# Side-chain swaps in a nanobody against a MerR-type protein

The target was a bacterial HTH MerR-type domain-containing protein.

Target sequence: MSKCMIESKPMVDPAGVYSVKRTCAKLEISYKTLRSYRMKGLIQPMNPTTSRRLKYTGQSILDCWSKICLL

Starting nanobody, numbered sequentially along the chain: QLQLQESGPGLVKPSETLSLTCTVSGGSIDSSYYAWGWIRQPPGKGLEWIGHIGIFGRTKYNPSLENRVTISVDTSKNQFSLKLSSVTAADTAVYYCARFSISPSGSLEIDVRGQGTLVTVSS

Predicted complex (target, then binder):
Amino acid sequence: MSKCMIESKPMVDPAGVYSVKRTCAKLEISYKTLRSYRMKGLIQPMNPTTSRRLKYTGQSILDCWSKICLL
Amino acid sequence: QLQLQESGPGLVKPSETLSLTCTVSGGSIDSSYYAWGWIRQPPGKGLEWIGHIGIFGRTKYNPSLENRVTISVDTSKNQFSLKLSSVTAADTAVYYCARFSISPSGSLEIDVRGQGTLVTVSS
Repeated sequence: MSKCMIESKPMVDPAGVYSVKRTCAKLEISYKTLRSYRMKGLIQPMNPTTSRRLKYTGQSILDCWSKICLL
Repeated sequence: QLQLQESGPGLVKPSETLSLTCTVSGGSIDSSYYAWGWIRQPPGKGLEWIGHIGIFGRTKYNPSLENRVTISVDTSKNQFSLKLSSVTAADTAVYYCARFSISPSGSLEIDVRGQGTLVTVSS
């Protein structure tokens, strides 16, 4: 087992607002992977995708994590 | 276009180890999103998930088999494998390798599946 589930769960405030950089850090993934997850529908930003600076809620990060944990 | 092909012995003796390899062509094994693993269908029964190796190299196994199963990846050969130890007649089945993905709603889905190979456990 490469990670403990408790230790790999993102430490976020569900109501918090996170930048792309911080979202990647919390999920321990690259920008490229986050973009791929967004395009596959596993995570959705709180602002329009046409925005220059996408933002993600902490809840969206937790929801994404829960889905990718099934893999 | 990505394709999966099972290979390995079709006949295995009881108590021995069933060993299969899945060769991936038309694409690379990518563990950033997809999971790679095995399902089987015993005669006259439905599909049974055996296990997979997924993102960050995590392995997940069917609890009913987890003591006997090992799944591994060889990225240099673009292959992944199944070893199932201490087999009995109950392990006779058609074995499929598969690539798994997650739907937007959070369901694990078979994205691509091999054609299957029959493995018979018989003395």

All structures and binding effects described here were computed, and none was measured.

## Mutant 1

The first swap was isoleucine 102 to asparagine in the binder's CDR3, where Ile102 lay against the target's Leu42, Lys67, Leu70 and Leu71. The predicted effect was negative, and the starting design remained the incumbent. No reliable binding geometry emerged, probably because a polar amide suited this largely hydrocarbon patch poorly.

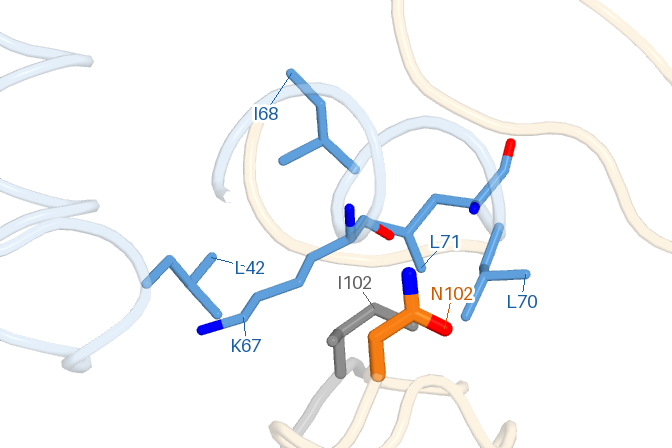
Isoleucine 102 (gray, old) to asparagine (orange, new), overlaid on the earlier pose, with target Leu42, Lys67, Leu70 and Leu71 in blue. These views use one predicted model apiece and draw its polar contacts as dashes; the text goes by what most predictions agree on, which may be fewer bonds.

## Mutant 2

At the same leucine-rich patch, the swap was isoleucine 102 to valine. This mutant ranked higher and became the incumbent. Val102 retained target Leu42, Lys67 and Leu71 but released Leu70, while binder Ile55 and Lys60 lost contact with Leu71. The smaller hydrophobic group may have fitted more easily, though the contacts alone did not explain the gain.

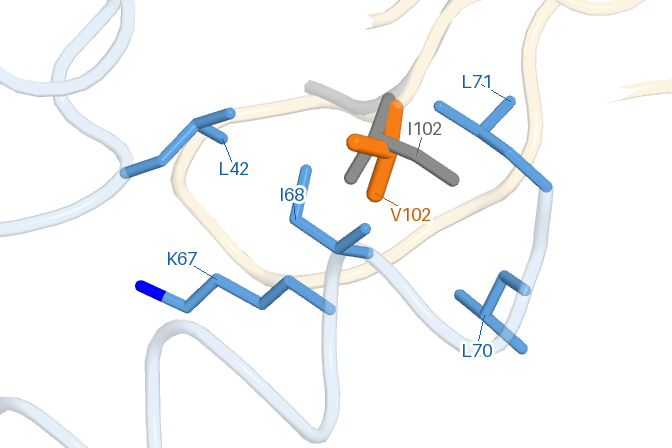
Isoleucine 102 to valine, among target Leu42, Lys67, Leu70 and Leu71.

## Mutant 3

Tyrosine 33 to leucine came with valine 102 to isoleucine, serine 103 to glycine and serine 105 to glycine. In CDR1, Tyr33 had spanned target Tyr37, Lys40, Leu42, Ile68 and Leu71; the serines had made little or no contact. The combination was predicted to be deleterious. Leu33 reached only Ser36, Tyr37 and Lys40, Ile102 regained Leu70, and binder Pro104 lost its backbone hydrogen bond to Lys67. The flanking glycines may have loosened that loop.

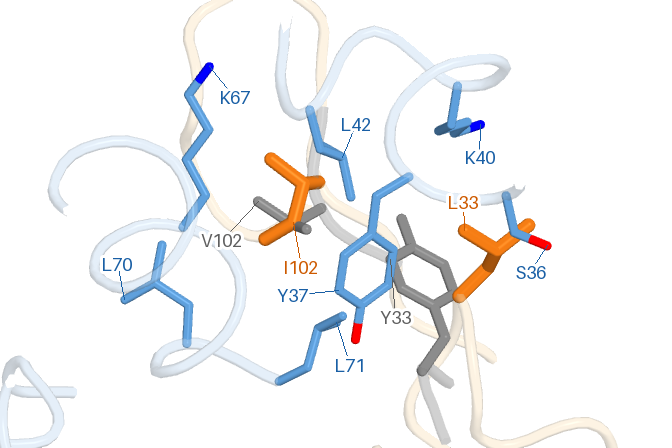
Tyrosine 33 to leucine and valine 102 to isoleucine, with target Tyr37, Lys40, Leu42 and Leu71.

## Mutant 4

The swaps were alanine 35 to leucine, phenylalanine 56 to leucine, arginine 58 to phenylalanine and proline 104 to arginine. On the target, Ala35 had touched Leu71, Phe56 Met5, Arg58 Cys4 and Glu7, and Pro104 Gly41 and Lys67. By the model, this mutant was far less likely to bind. It could not be placed convincingly. Crowding at Leu71 and removal of the salt bridge between Arg58 and Glu7 were among the possible causes.

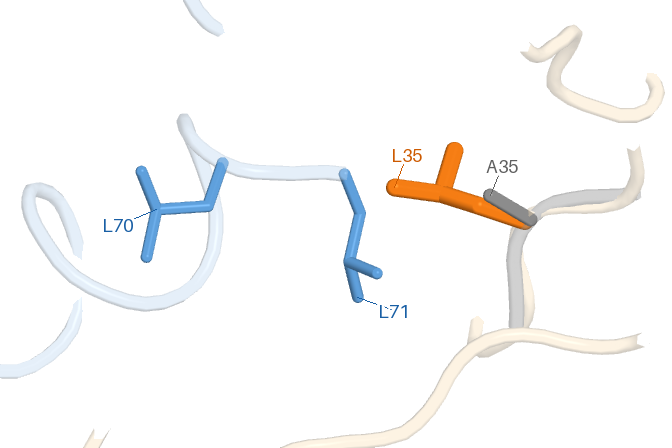
Alanine 35 to leucine, overlaid on the earlier pose beside target Leu70 and Leu71.

## Mutant 5

Serine 101 to tyrosine was paired with proline 104 to asparagine. Ser101 had grazed target Leu71, while Pro104 had rested on Gly41 and bonded to Lys67. The pair ranked far lower and gave no dependable complex. A bulky ring and the loss of proline's rigidity could each have disturbed CDR3.

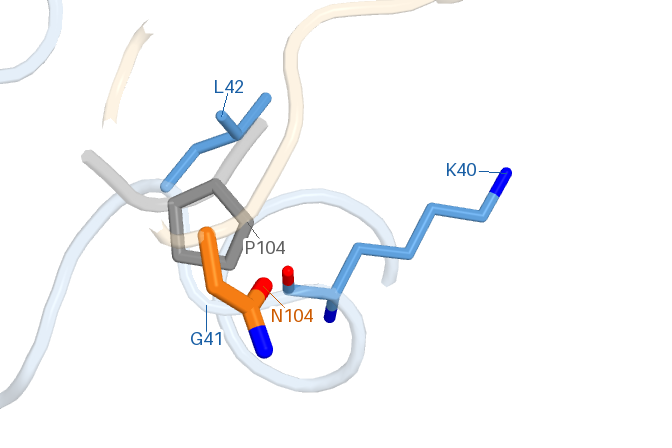
Proline 104 to asparagine, near target Lys40, Gly41 and Leu42.

## Mutant 6

CDR1 received serine 32 to tryptophan and tyrosine 33 to aspartate. Ser32 had formed a backbone hydrogen bond to target Tyr37, beside the broad footprint of Tyr33. The swaps were predicted to diminish binding.

Trp32 kept that bond, and Asp33 touched Tyr37, hydrogen-bonded to Ser36 and formed a salt bridge with Lys40. Binder Tyr34 also bonded to Lys40, and Val102 reached Leu70. These gains perhaps failed to repay the cost of stripping water from a carboxylate or accommodating tryptophan.

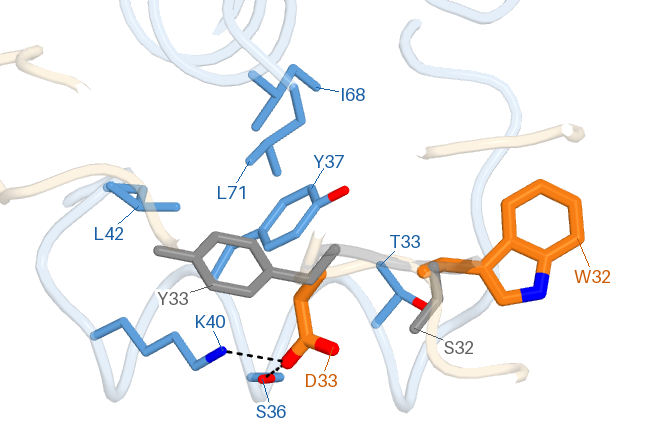
Serine 32 to tryptophan and tyrosine 33 to aspartate, with target Ser36, Tyr37 and Lys40.

## Mutant 7

The lone swap was lysine 60 to leucine in CDR2, where Lys60 had hydrogen-bonded to the backbone of target Cys69. Its predicted effect was negative. Leu60 only brushed Cys69 and Leu70, suggesting that in this setting a hydrogen bond had been traded for too little packing.

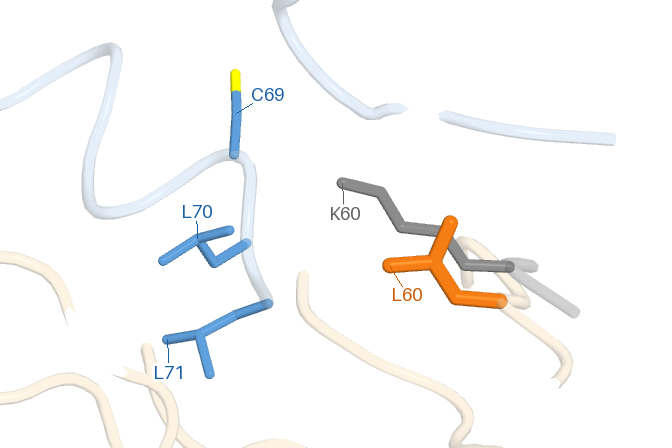
Lysine 60 to leucine, beside target Cys69, Leu70 and Leu71.

## Mutant 8

Glycine 106 to methionine added a side chain where CDR3 had skimmed target Lys67 and Leu70. The mutant ranked lower. Met106 lay against Asp63 and Lys67, and the binder shifted: its Phe56 met Tyr37, Arg58 bonded to the Ile68 backbone, and Leu108 met Leu70. However, binder Ala35 lost its packing with Leu71, Val102 left Leu42, and Pro104 lost its bond to Lys67. The original contacts were apparently worth more than their replacements.

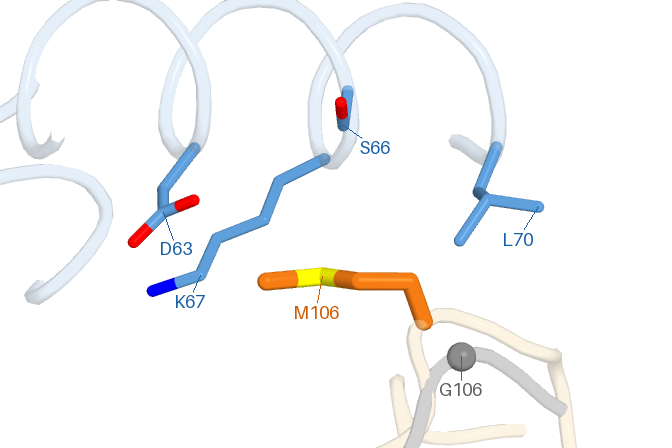
Glycine 106 to methionine, with the old binder overlaid on the new pose near target Asp63, Lys67 and Leu70.

## Mutant 9

Tyrosine 33 to lysine accompanied serine 101 to methionine. Tyr33 had covered the target from Tyr37 and Lys40 across to Leu71, which Ser101 also grazed. The pair was predicted to be strongly deleterious, and its placement was uncertain. Repulsion between the new lysine and target Lys40 was plausible, as was crowding by methionine.

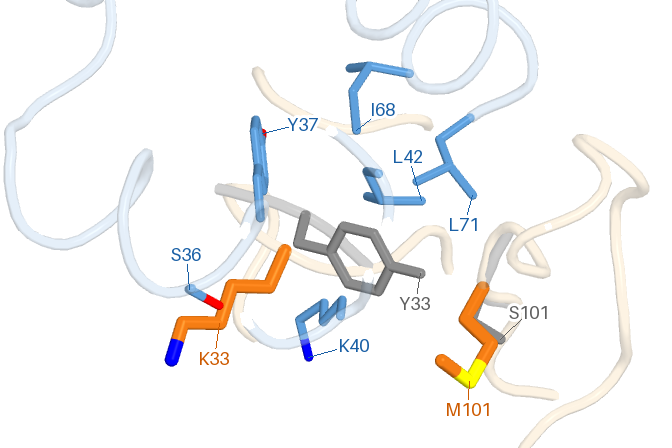
Tyrosine 33 to lysine and serine 101 to methionine, overlaid on the earlier pose with target Tyr37, Lys40 and Leu71.

## Mutant 10

Phenylalanine 56 to leucine altered the CDR2 residue resting on target Met5. The model made this mutant less likely to bind. Leu56 contacted Lys3 instead, which suggested that the aromatic face was a better partner for methionine.

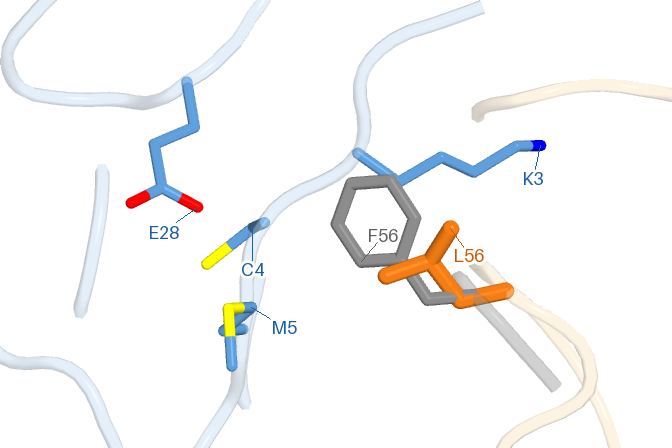
Phenylalanine 56 to leucine, near target Lys3, Cys4 and Met5.

## Mutant 11

Serine 32 to aspartate came with isoleucine 55 to methionine. Ser32 had held its backbone bond to target Tyr37, and Ile55 had leaned on Ile6. The predicted effect was positive, and both swaps joined Val102 in the incumbent. Asp32 kept the backbone bond and added a hydrogen bond to Thr33, whereas Met55 only lightly touched Met5, Tyr37 and Ile68. The added bond may have helped, but neither swap was tested alone.

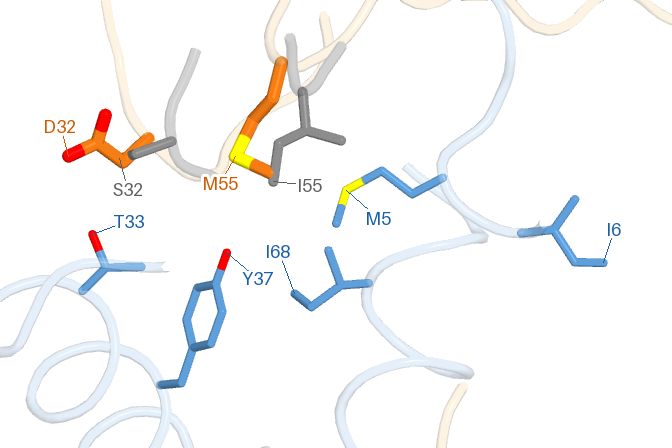
Serine 32 to aspartate and isoleucine 55 to methionine, with target Met5, Ile6, Thr33 and Tyr37.

## Mutant 12

This mutant combined tyrosine 33 to valine, glycine 57 to glutamate, lysine 60 to leucine and isoleucine 110 to valine. Tyr33 had retained its wide footprint, Lys60 had engaged target Cys69 and Leu70, and the others had no lasting contact. The set was predicted to boost binding and was carried forward whole.

Val33 sat against target Ser36, Tyr37 and Lys40, and Leu60 against Leu70; Glu57 and Val110 found no stable partner. Binder Asp32 exchanged its Thr33 hydrogen bond for one to Ser36 and a salt bridge with Lys32, while Arg58 gained Ile6. A smaller neighbour may have let Asp32 settle against the helix. Since Leu60 alone had ranked lower, it was either offset here or suited the new setting.

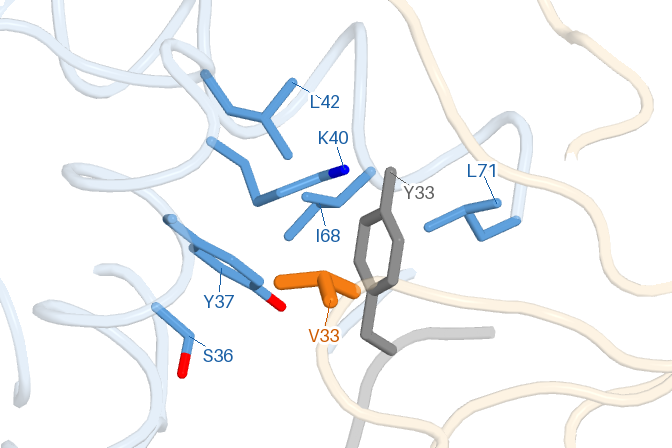
Tyrosine 33 to valine, with target Ser36, Tyr37, Lys40 and Leu42.

## Mutant 13

Glycine 54 to tyrosine and leucine 108 to valine changed residues that had both skirted target Leu71, with Leu108 also near Leu70. The mutant ranked far below the new incumbent. No trustworthy pose was found, possibly because a ring could not fit where glycine had been.

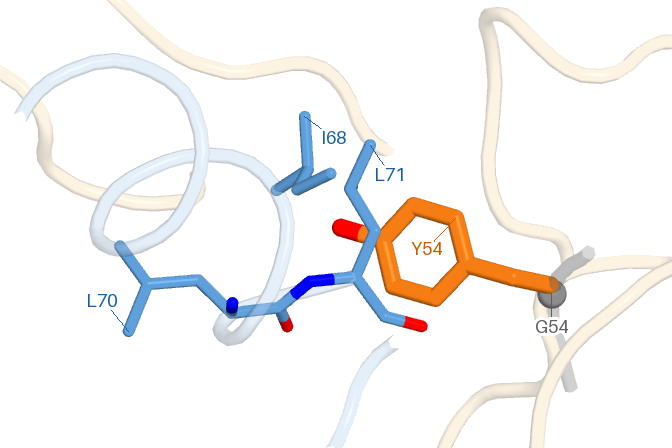
Glycine 54 to tyrosine, overlaid on the earlier pose near target Ile68, Leu70 and Leu71.

## Mutant 14

The swaps were valine 33 to glutamine, phenylalanine 56 to valine, serine 101 to isoleucine and proline 104 to tyrosine. The old residues had met, respectively, the target helix around Tyr37, Met5 and Ile6, the edge of Leu71, and Gly41 and Lys67. The predicted effect was strongly negative. With every binding loop altered and the geometry unresolved, no single cause could be assigned.

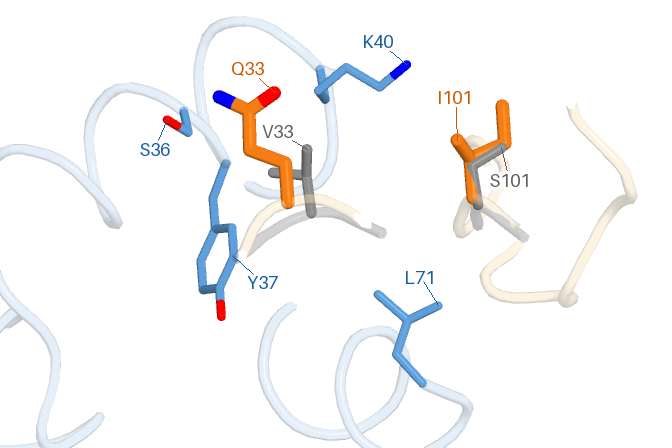
Valine 33 to glutamine and serine 101 to isoleucine, overlaid on the earlier pose with target Tyr37, Lys40 and Leu71.

## Mutant 15

Glycine 54 to methionine and phenylalanine 100 to isoleucine, both at the fringe of target Leu71, joined valine 102 to tyrosine and proline 104 to tryptophan. Val102 had occupied the leucine-rich patch, with Pro104 nearby on Gly41. Binding was far less likely, by the model, and no clear arrangement emerged. The larger side chains may have overfilled a close-fitting surface.

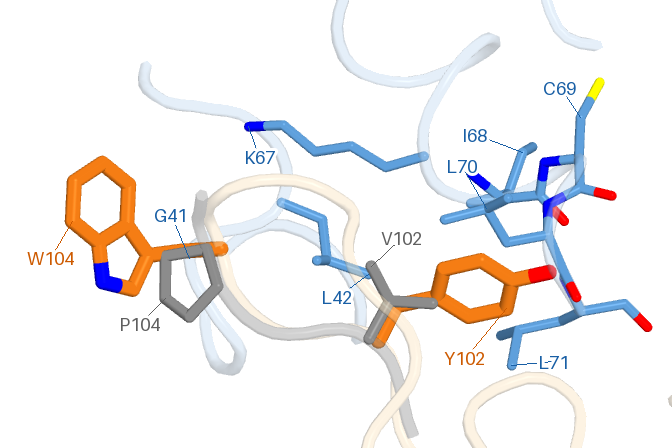
Valine 102 to tyrosine and proline 104 to tryptophan, overlaid on the earlier pose with target Gly41, Leu42, Lys67 and Leu71.

## Mutant 16

Proline 104 to tryptophan was then made alone, at the contact with target Gly41 and Lys67. It was predicted to diminish binding greatly. Trp104 preserved the backbone bond to Lys67 but lost Gly41. Proline's compact shape or backbone restraint therefore seemed important, consistent with every earlier mutant that replaced it.

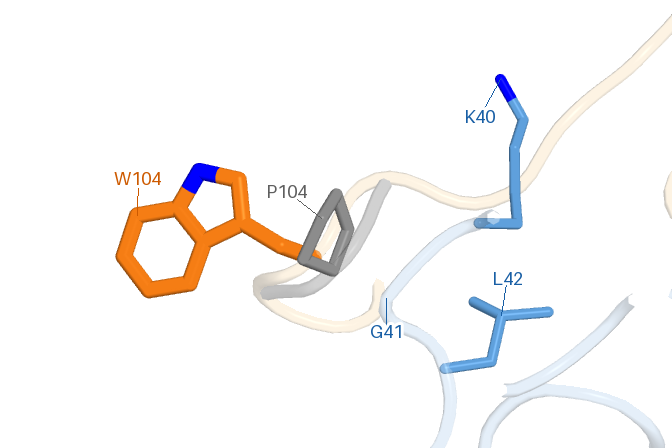
Proline 104 to tryptophan, beside target Lys40, Gly41 and Leu42.

## Mutant 17

Tyrosine 34 to phenylalanine, alanine 35 to arginine, arginine 58 to tyrosine and serine 103 to alanine came together. Ala35 had abutted target Leu71, and Arg58 had engaged Cys4, Ile6, Glu7 and Cys69; the other contacts were glancing. The set was predicted to be highly deleterious and yielded no credible complex. Losing the Glu7 salt bridge or forcing a large charged group against Leu71 could have contributed.

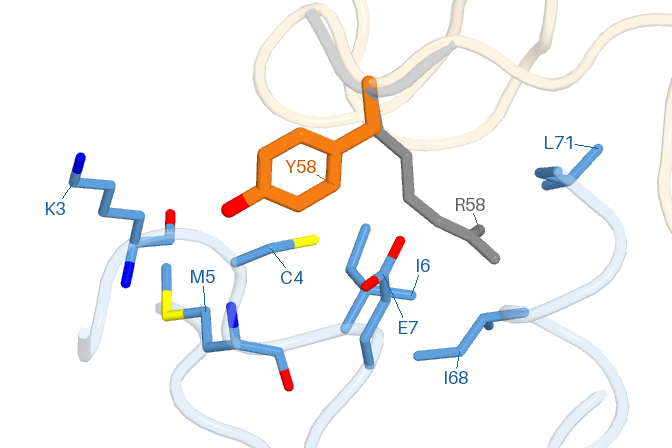
Arginine 58 to tyrosine, overlaid on the earlier pose with target Cys4, Ile6 and Glu7.

## What the predictions favored

Mutant 12 was the overall best and ranked far above the start, although its modelled interface was only moderately certain. It carried Asp32, Val33, Met55, Glu57, Leu60, Val102 and Val110.

Final sequence: QLQLQESGPGLVKPSETLSLTCTVSGGSIDSDVYAWGWIRQPPGKGLEWIGHIGMFERTLYNPSLENRVTISVDTSKNQFSLKLSSVTAADTAVYYCARFSVSPSGSLEVDVRGQGTLVTVSS

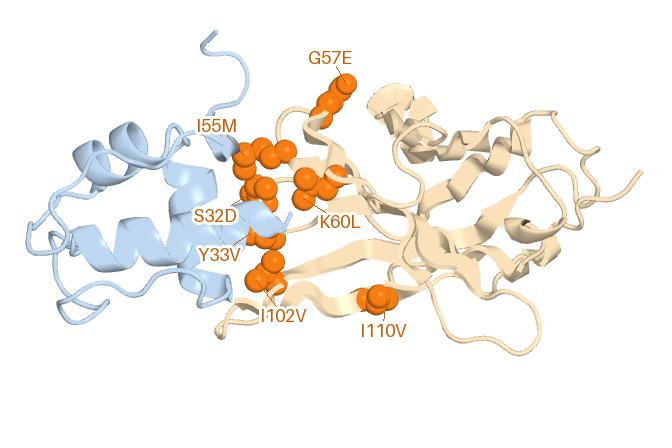
The final complex, with the target pale blue, the binder pale orange and side chains that differ from the start as orange spheres.

The predictions favored compact nonpolar groups around the target's Leu42, Leu70 and Leu71. Valine outranked isoleucine and asparagine at binder position 102, Ala35 fitted against Leu71, and His52, never varied, bonded to the Leu70 backbone. Around this core they favored Pro104 on target Gly41, aromatic Phe56 on Met5, and Arg58 paired with Glu7. Acidic Asp32 and small Val33 suited the target helix from Lys32 to Lys40. Support for positions 32, 33, 35 and 58 came only from combined swaps, and Leu60 was retained only alongside other changes.

The clearest things to avoid were replacing Pro104, putting a polar residue at 102 and removing the ring at 56. Added bulk at 35, 54, 101 or 106 also always accompanied a lower rank, though only 106 was tested alone. Close fit appeared to matter more to predicted binding than extra contacts.